# Nanobody substitutions against a bacterial acyl carrier protein

The landmark of this site is the serine of the DSL motif, where acyl carrier proteins typically carry their phosphopantetheine arm. Here the target is a bacterial acyl carrier protein, and the binder is a 116-residue nanobody (VHH). All structures and binding effects described below are computed predictions, not measurements.

Target sequence: MENNAIAQKLAPVFKSVFNNENLEVTESLSANDVDNWDSLSHMILISEVEKTFGITFKLRELNKMKNVGDMIDVIASKL

Starting nanobody: EVQLVESGGGLVQPGRSLTLSCAASGFTVSDAVLGWYRQAPGKQRELVAAILDDITHYADSVKGRFTISRDNAKNSIYLQMNSLRPEDTALYYCAAFDFDRRRLYWGQGTQVTVSS

The two are predicted to dock like this:
């Protein structure tokens, strides 16, 4: 799956988890950019992304992800 | 109807302990993402602790002093607060995300005041 297709599929997940239909989901988007992105909402986000793509993130991968771009890269490697 | 009801707050001296409880109804806590937030006067609400399955997270300011847990049989969430400090004074909220309903639910809060 191309990175652009992954990003398109991720956008509604982010908007739903953070309750913000206006959220622009770019590769540089990080927790610093979203007011209600904390460790709890991150746990929710990761679970919803795993369900959406049928994948499982490893703890090492989760610890290294800094933004949506990193997440897209990991998702692409598992599809 | 989903409800989260906190209890166990109060006035305590610095260095003492409290246990906060949160009784959940309308959903089961076993599959939910669960957490405790706090809000001090004039400050933004902050995450104190969260748990999903066996994975826990704590704010740096409480790590080593606070412990989040759940009791699936009682459908309840707990926050054990040890070595309390005046800066822990806040309104504490229980929060839960139910994956079936895809909604984040909040309790009404319980006040913790740490003062001499």
């Amino acid at each position: 799956m191309e990175n652009n297709a992954i990003a398109q599929k991720l956008a509604p997940v982010f908007k739903s988890v953070f309750n913000n239909e206006n959220l622009e989901v770019t590769e540089s988007l990080s927790a610093n950019d979203v007011d209600n992105w904390d460790s709890l909402s991150h746990m929710i986000l990761i679970s919803e992304v795993e369900k959406t793509f049928g994948i499982t993130f490893k703890l090492r991968e989760l610890n290294k992800m800094k933004n949506v771009g990193d997440m897209i890269d990991v998702i692409a490697s598992k599809l | 109807e989903v409800q989260l009801v906190e209890s166990g707050g109060g006035l305590v001296q610095p260095g003492r302990s409290l246990t906060l409880s949160c009784a959940a109804s309308g959903f089961t806590v076993s599959d939910a993402v669960l957490g405790w937030y706090r809000q001090a006067p004039g400050k933004q609400r902050e995450l104190v602790a969260a748990i999903l399955d066996d994975i826990t997270h704590y704010a740096d300011s409480v790590k080593g002093r606070f412990t989040i847990s759940r009791d699936n049989a009682k459908n309840s969430i707990y926050l054990q607060m040890n070595s309390l400090r005046p800066e822990d004074t806040a309104l504490y909220y229980c929060a839960a995300f139910d994956f079936d309903r895809r909604r984040l639910y909040w309790g009404q809060g319980t006040q913790v005041t740490v003062s001499s």

Numbering runs sequentially along each chain and follows no antibody scheme. The serine is target S39, which follows the loop residue D38 and leads into a helical face bearing the hydrophobic L40, M43 and I44, then the polar S47 and E48.

In the starting nanobody, framework Y37 hydrogen-bonds to target D38, and framework L47 lies against D38, S39 and L40. V33 in CDR1, with A50 and L52 in CDR2, covers the hydrophobic patch, while H57 hydrogen-bonds to target S39. In CDR3, F97 meets target I44, F99 rests on S47 and E48, and R102 forms a salt bridge with E48. Each variant is made from, and compared with, the best design so far, called the working design.

## I55R and F97Y

With I55R in CDR2 and F97Y in CDR3, predicted affinity rises sharply. Y97 keeps the ring contact with target I44, and it also lies against E48 and hydrogen-bonds to it. Position 55 stays peripheral: isoleucine grazes target M43, and arginine grazes M43 and L62. A hydroxyl reaching a carboxylate is the likelier source of the gain, though neither substitution is tested alone. Both enter the working design.

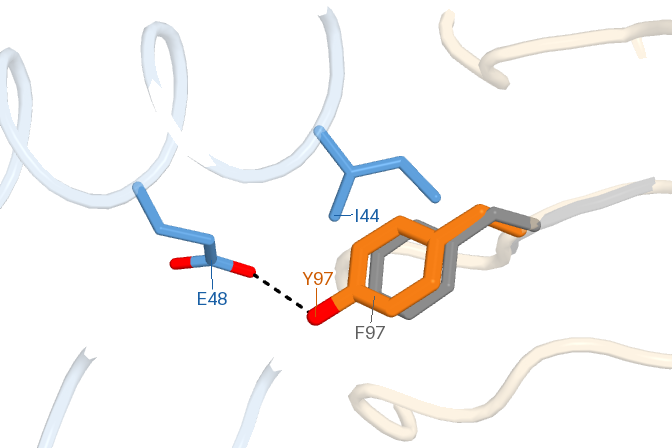
F97Y beside target I44 and E48, with the old side chain gray, the new one orange and target residues blue. The close-ups each come from a single predicted structure, whose polar contacts are dashed; the text goes by what most predictions agree on, which may be fewer bonds.

## V33W, I51W and R55Y

Combining V33W in CDR1 with I51W and R55Y in CDR2 gives a variant predicted to bind far worse. V33 sits against target L40, M43 and I44, whereas I51 and R55 only skim the surface near M43. The variant has no reliable placement, so its contacts are unknown. Tryptophan may be too large for the space at 33, but any of the substitutions could contribute, and none is kept.

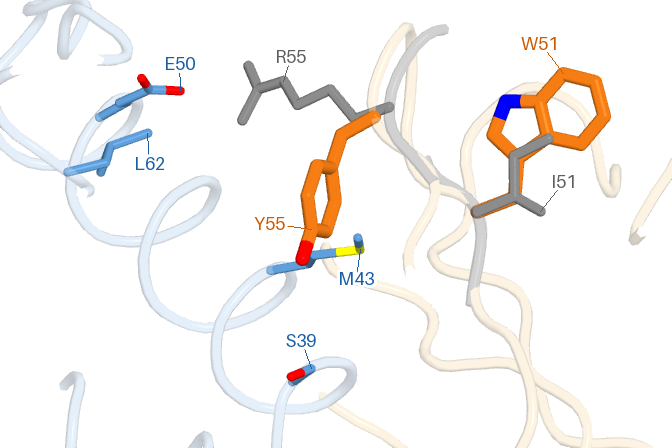
R55Y and I51W overlaid on the earlier pose, with target S39, M43, E50 and L62.

## V33R

V33R alone makes predicted affinity fall steeply. Valine's contacts with target L40, M43 and I44 give way to no dependable binding arrangement. A long, charged side chain probably fits poorly against these nonpolar residues, which cannot replace the water it would shed. The working design keeps V33.

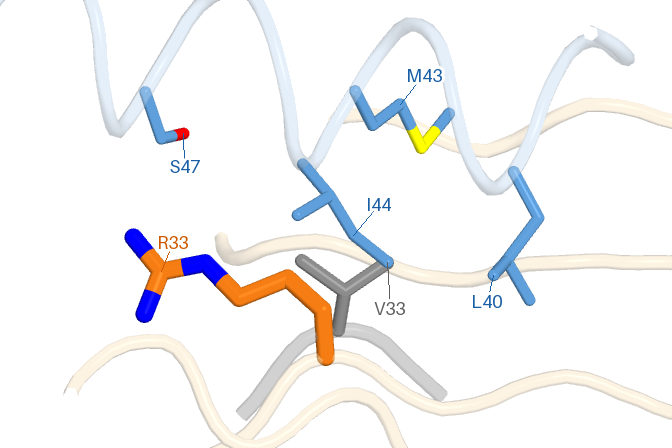
V33R overlaid on the earlier pose, with target L40, M43, I44 and S47.

## T56Y and F99D

The variant carrying T56Y in CDR2 and F99D in CDR3 is predicted to bind much worse. T56 only brushes target M43, while the F99 ring lies on S47 and E48. The new complex is uncertain, but aspartate would remove that ring and put a negative charge near E48, a plausible cost that cannot be separated from the effect of T56Y. Both are dropped.

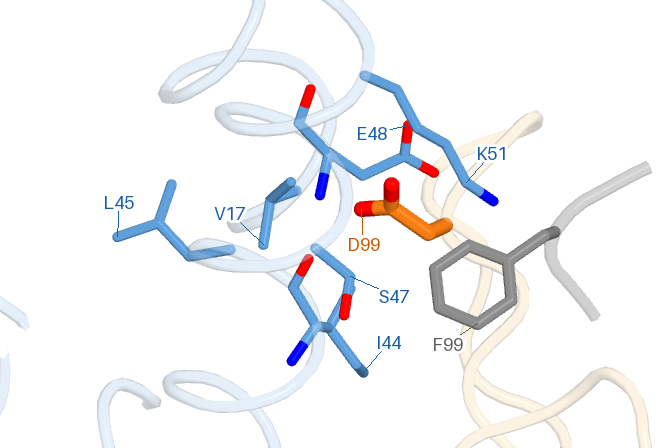
F99D overlaid on the earlier pose, near target I44, S47, E48 and K51.

## Y97H

Predicted affinity falls a long way with Y97H. Tyrosine spans target I44 and E48 and hydrogen-bonds to the latter, whereas the histidine variant cannot be placed with confidence. The smaller, more polar ring probably covers I44 less well and lacks the reach of the tyrosine hydroxyl. Y97 stays.

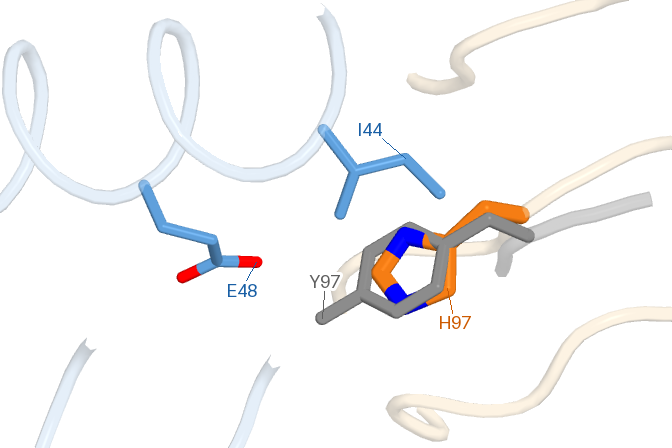
Y97H with target I44 and E48.

## Y97M and F99Y

Together, Y97M and F99Y in CDR3 are predicted to bind worse. The nanobody sits differently on the target: M97 meets H42 and M43 instead of I44 and E48, and Y99 makes a backbone hydrogen bond with S39 in place of the ring contact with S47 and E48. These contacts belong to a rearranged complex and apparently do not make up for the old ones. The working design is unchanged.

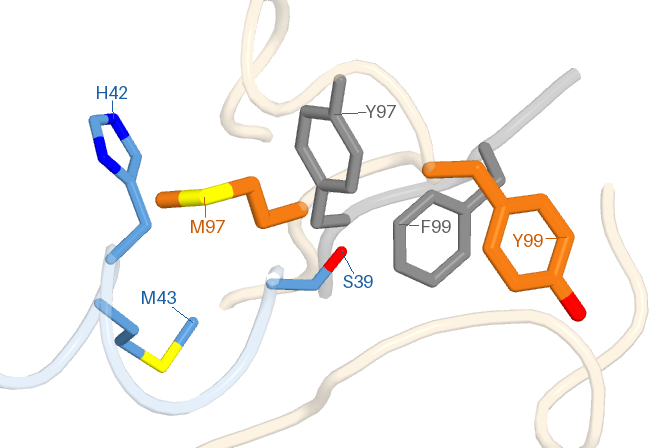
Y97M and F99Y with target S39, H42 and M43, the earlier binder overlaid on the variant's pose.

## G35E and Y97R

Pairing G35E in CDR1 with Y97R lowers predicted affinity greatly. G35 lies just within reach of target L40, and Y97 covers I44 and E48; no trustworthy arrangement emerges once they are replaced. Arginine could in principle pair with E48, but the variant gives up an aromatic ring and brings charges close to the hydrophobic patch, either of which may hurt. Neither substitution is retained.

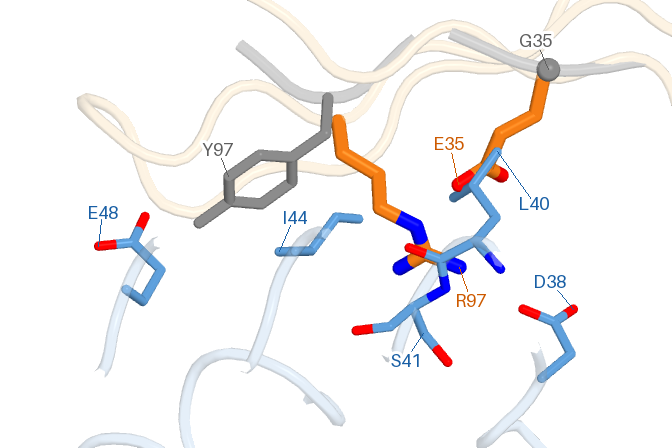
Y97R and G35E overlaid on the earlier pose, with target D38, L40, S41, I44 and E48.

## H57V and F99N

With H57V in CDR2 and F99N in CDR3, the nanobody is predicted to bind far worse. Its position on the target is unresolved. Valine's side chain cannot reproduce the hydrogen bond from H57 to target S39, and asparagine offers S47 and E48 less surface than phenylalanine does. Either loss could matter, and the variant is set aside.

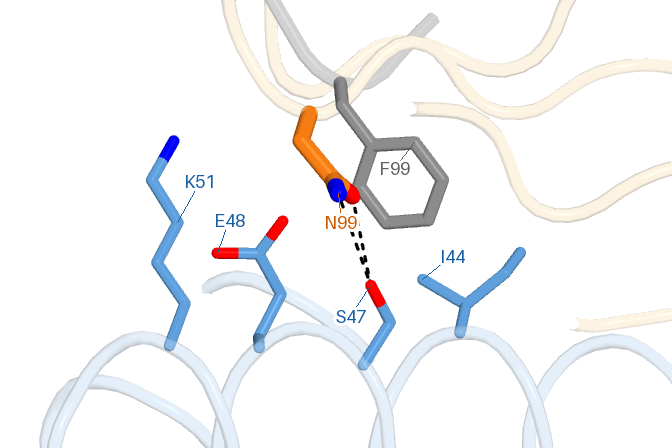
F99N with target I44, S47, E48 and K51.

## G35F

On its own, G35F brings a large fall in predicted affinity. Glycine makes only glancing contact with target L40, and the phenylalanine variant has no well-defined complex. The lack of a side chain at 35 may be what leaves room for L40, so a light contact need not mean there is space to fill. G35 remains.

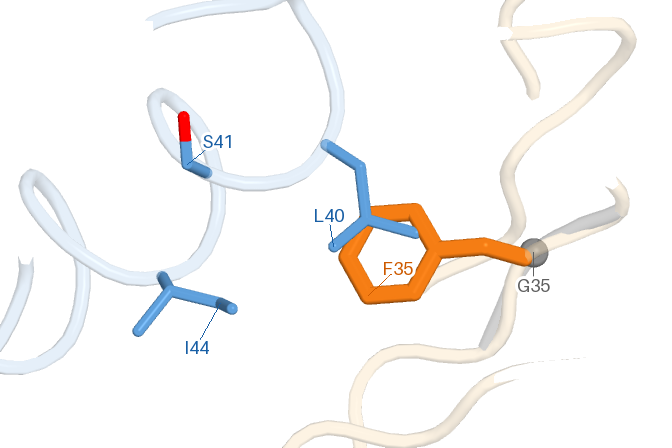
G35F overlaid on the earlier pose, with target L40, S41 and I44.

## H57Y

The H57Y variant is predicted to bind better. Histidine both touches target S39 and hydrogen-bonds to it, while tyrosine keeps the contact without the bond. That bond therefore appears dispensable. A broader ring may sit better on this surface, although the contacts alone do not explain the gain. Y57 joins the working design.

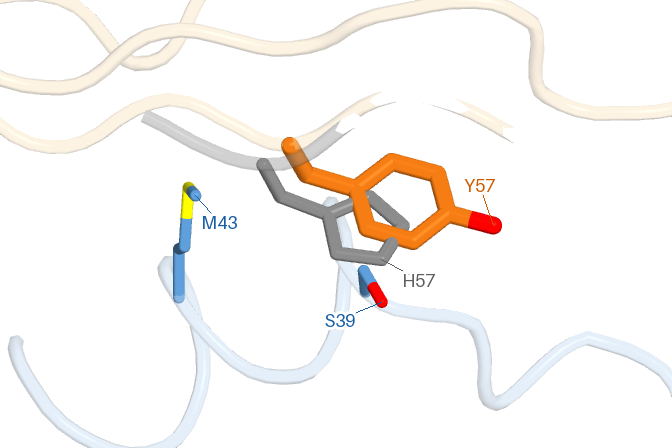
H57Y with target S39 and M43.

## V33L, Y57R and Y97L

Predicted affinity falls heavily when V33L, Y57R and Y97L are combined. In the working design these positions meet the target's hydrophobic patch, S39 and E48; the variant yields no credible placement. It removes the rings at 57 and 97, loses the hydroxyl that bonds to E48 and enlarges residue 33, so the cause cannot be assigned to one change. None is carried forward.

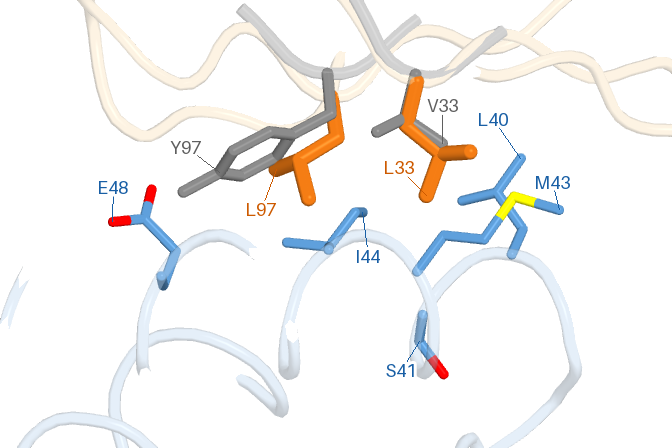
V33L and Y97L overlaid on the earlier pose, with target L40, M43, I44 and E48.

## V33A

V33A leaves predicted affinity about the same. Alanine still touches target I44 but no longer reaches L40 or M43. Meanwhile, binder Y37 gains contact with L40 and binder F99 with I44, which may offset the loss. Position 33 seems to tolerate a smaller side chain, but with no clear gain the working design keeps valine.

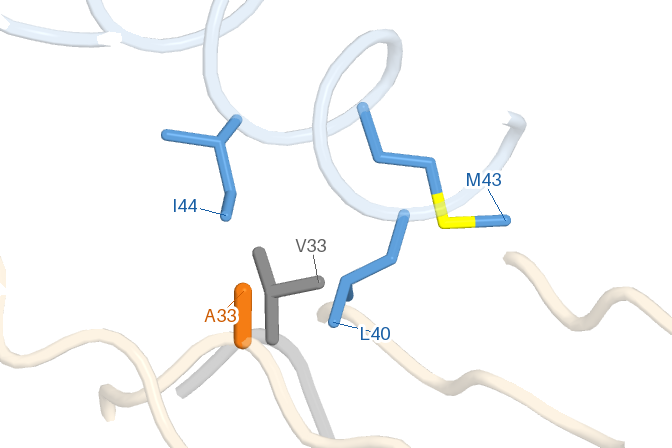
V33A with target L40, M43 and I44.

## R102H and L104Y

A variant with R102H and L104Y, both in CDR3, is predicted to bind much worse. In the working design, R102 now only grazes target E48, and L104 grazes L40. In the variant, H102 hydrogen-bonds to E48, Y104 hydrogen-bonds to the backbone of target V17, and both Y104 and F99 lie against I44.

These added contacts do not explain the fall. Losing a positive charge near E48 is one possible cost, but it is not tested separately. Both substitutions are discarded.

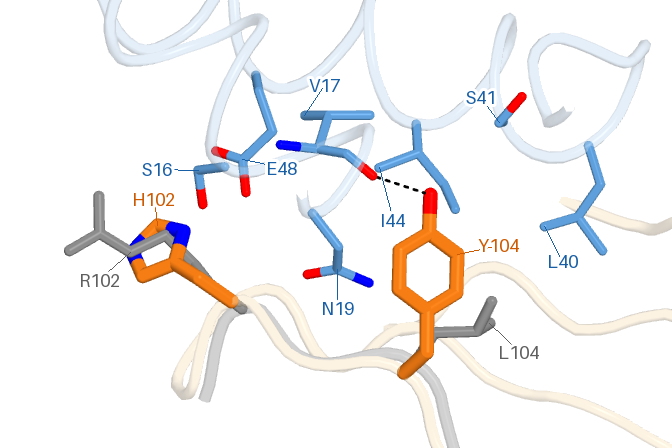
L104Y and R102H with target V17, L40, S41, I44 and E48.

## T56I and Y97V

T56I with Y97V sends predicted affinity sharply down. T56 has only a marginal contact with target M43, whereas Y97 engages I44 and E48. No firm model of the new contacts is available. Valine is short and has no hydroxyl, so the change at 97 is the likelier cause, in keeping with Y97H. The working design stands.

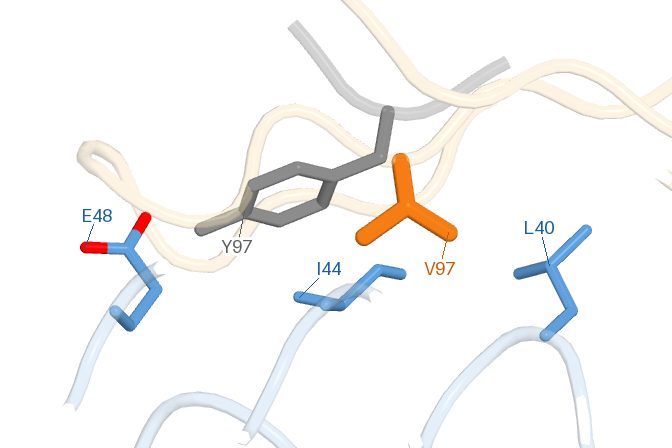
Y97V overlaid on the earlier pose, with target L40, I44 and E48.

## V33Y, R55K and Y57L

The nanobody is predicted to bind far worse with V33Y, R55K and Y57L. How it would sit is unclear. Lysine preserves the charge at peripheral position 55, but tyrosine at 33 may crowd target L40, M43 and I44, and leucine at 57 removes the ring lying on S39. Their separate effects are unknown, and none is adopted.

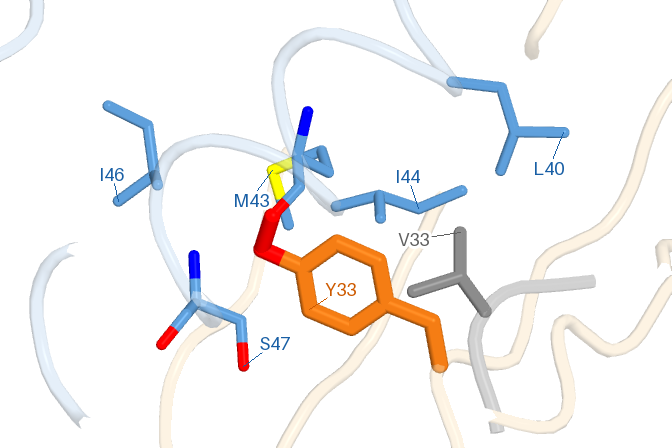
V33Y with target L40, M43, I44, I46 and S47.

## T28S, V33A and L104W

Predicted affinity rises with T28S and V33A in CDR1 and L104W in CDR3. Where leucine only brushes target L40, W104 lies across L40, S41 and I44 and hydrogen-bonds to the V17 backbone. Binder Y97 gains a hydrogen bond to target S16 and contact with V17, and binder F99 reaches I44. A33 retains only I44, binder A50 loses M43, and residue 28 has no persistent target contact before or after.

Since V33A alone makes little difference, L104W is the likeliest contributor, its indole offering both a broad nonpolar face and a hydrogen-bond donor. It is not isolated, however, and may depend on the smaller residue at 33. All three substitutions enter the working design.

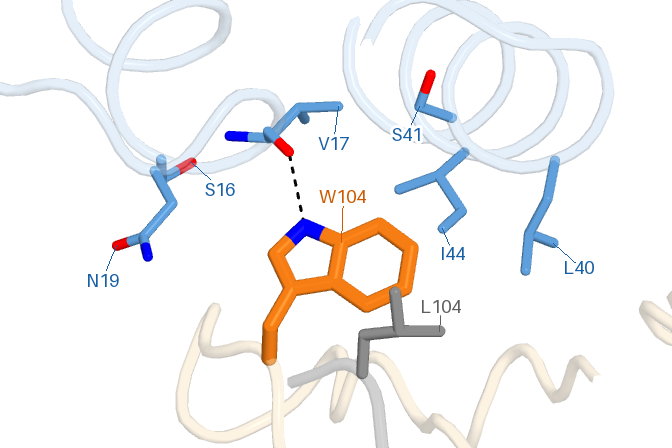
L104W with target S16, V17, N19, L40, S41 and I44.

## T28S, V33A, I55R, H57Y, F97Y and L104W together

The best design overall carries these six substitutions and is predicted to bind far better than the starting nanobody, with a confidently modelled interface.

Final sequence: EVQLVESGGGLVQPGRSLTLSCAASGFSVSDAALGWYRQAPGKQRELVAAILDDRTYYADSVKGRFTISRDNAKNSIYLQMNSLRPEDTALYYCAAYDFDRRRWYWGQGTQVTVSS

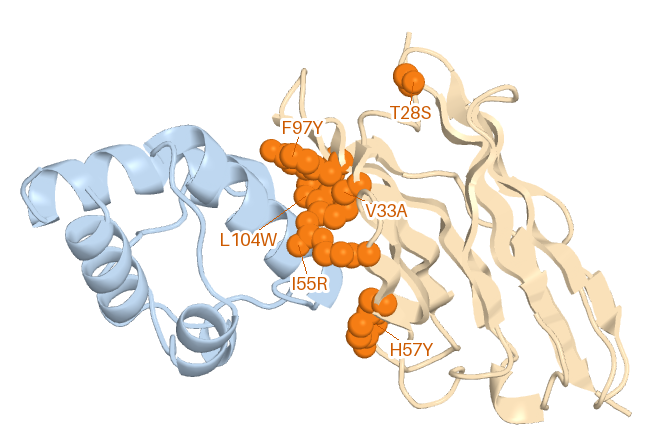
The whole final complex, with the target pale blue, the binder pale orange and side chains that differ from the start as orange spheres.

## What this target wants from a binder

The predictions favor aromatic CDR3 side chains gathered around target I44, with polar groups reaching the edges of the hydrophobic patch. In the final design, Y97 bonds to target S16, F99 spans I44 and E48, and W104 covers L40, S41 and I44 while bonding to the V17 backbone. Around the DSL motif, tyrosine is favored over histidine at binder position 57. Binder Y37 and R102 supply polar partners for target D38 and E48, and L47, A50 and L52 add nonpolar cover for L40 and M43, though none of these five is varied alone.

Close to the patch, the predictions favor small residues: valine or alanine at binder position 33 and glycine at 35. They argue against bulk or charge at either place, and against replacing Y97. Small polar residues at 99 and the loss of R102 also look unfavorable, although that evidence comes only from combined substitutions.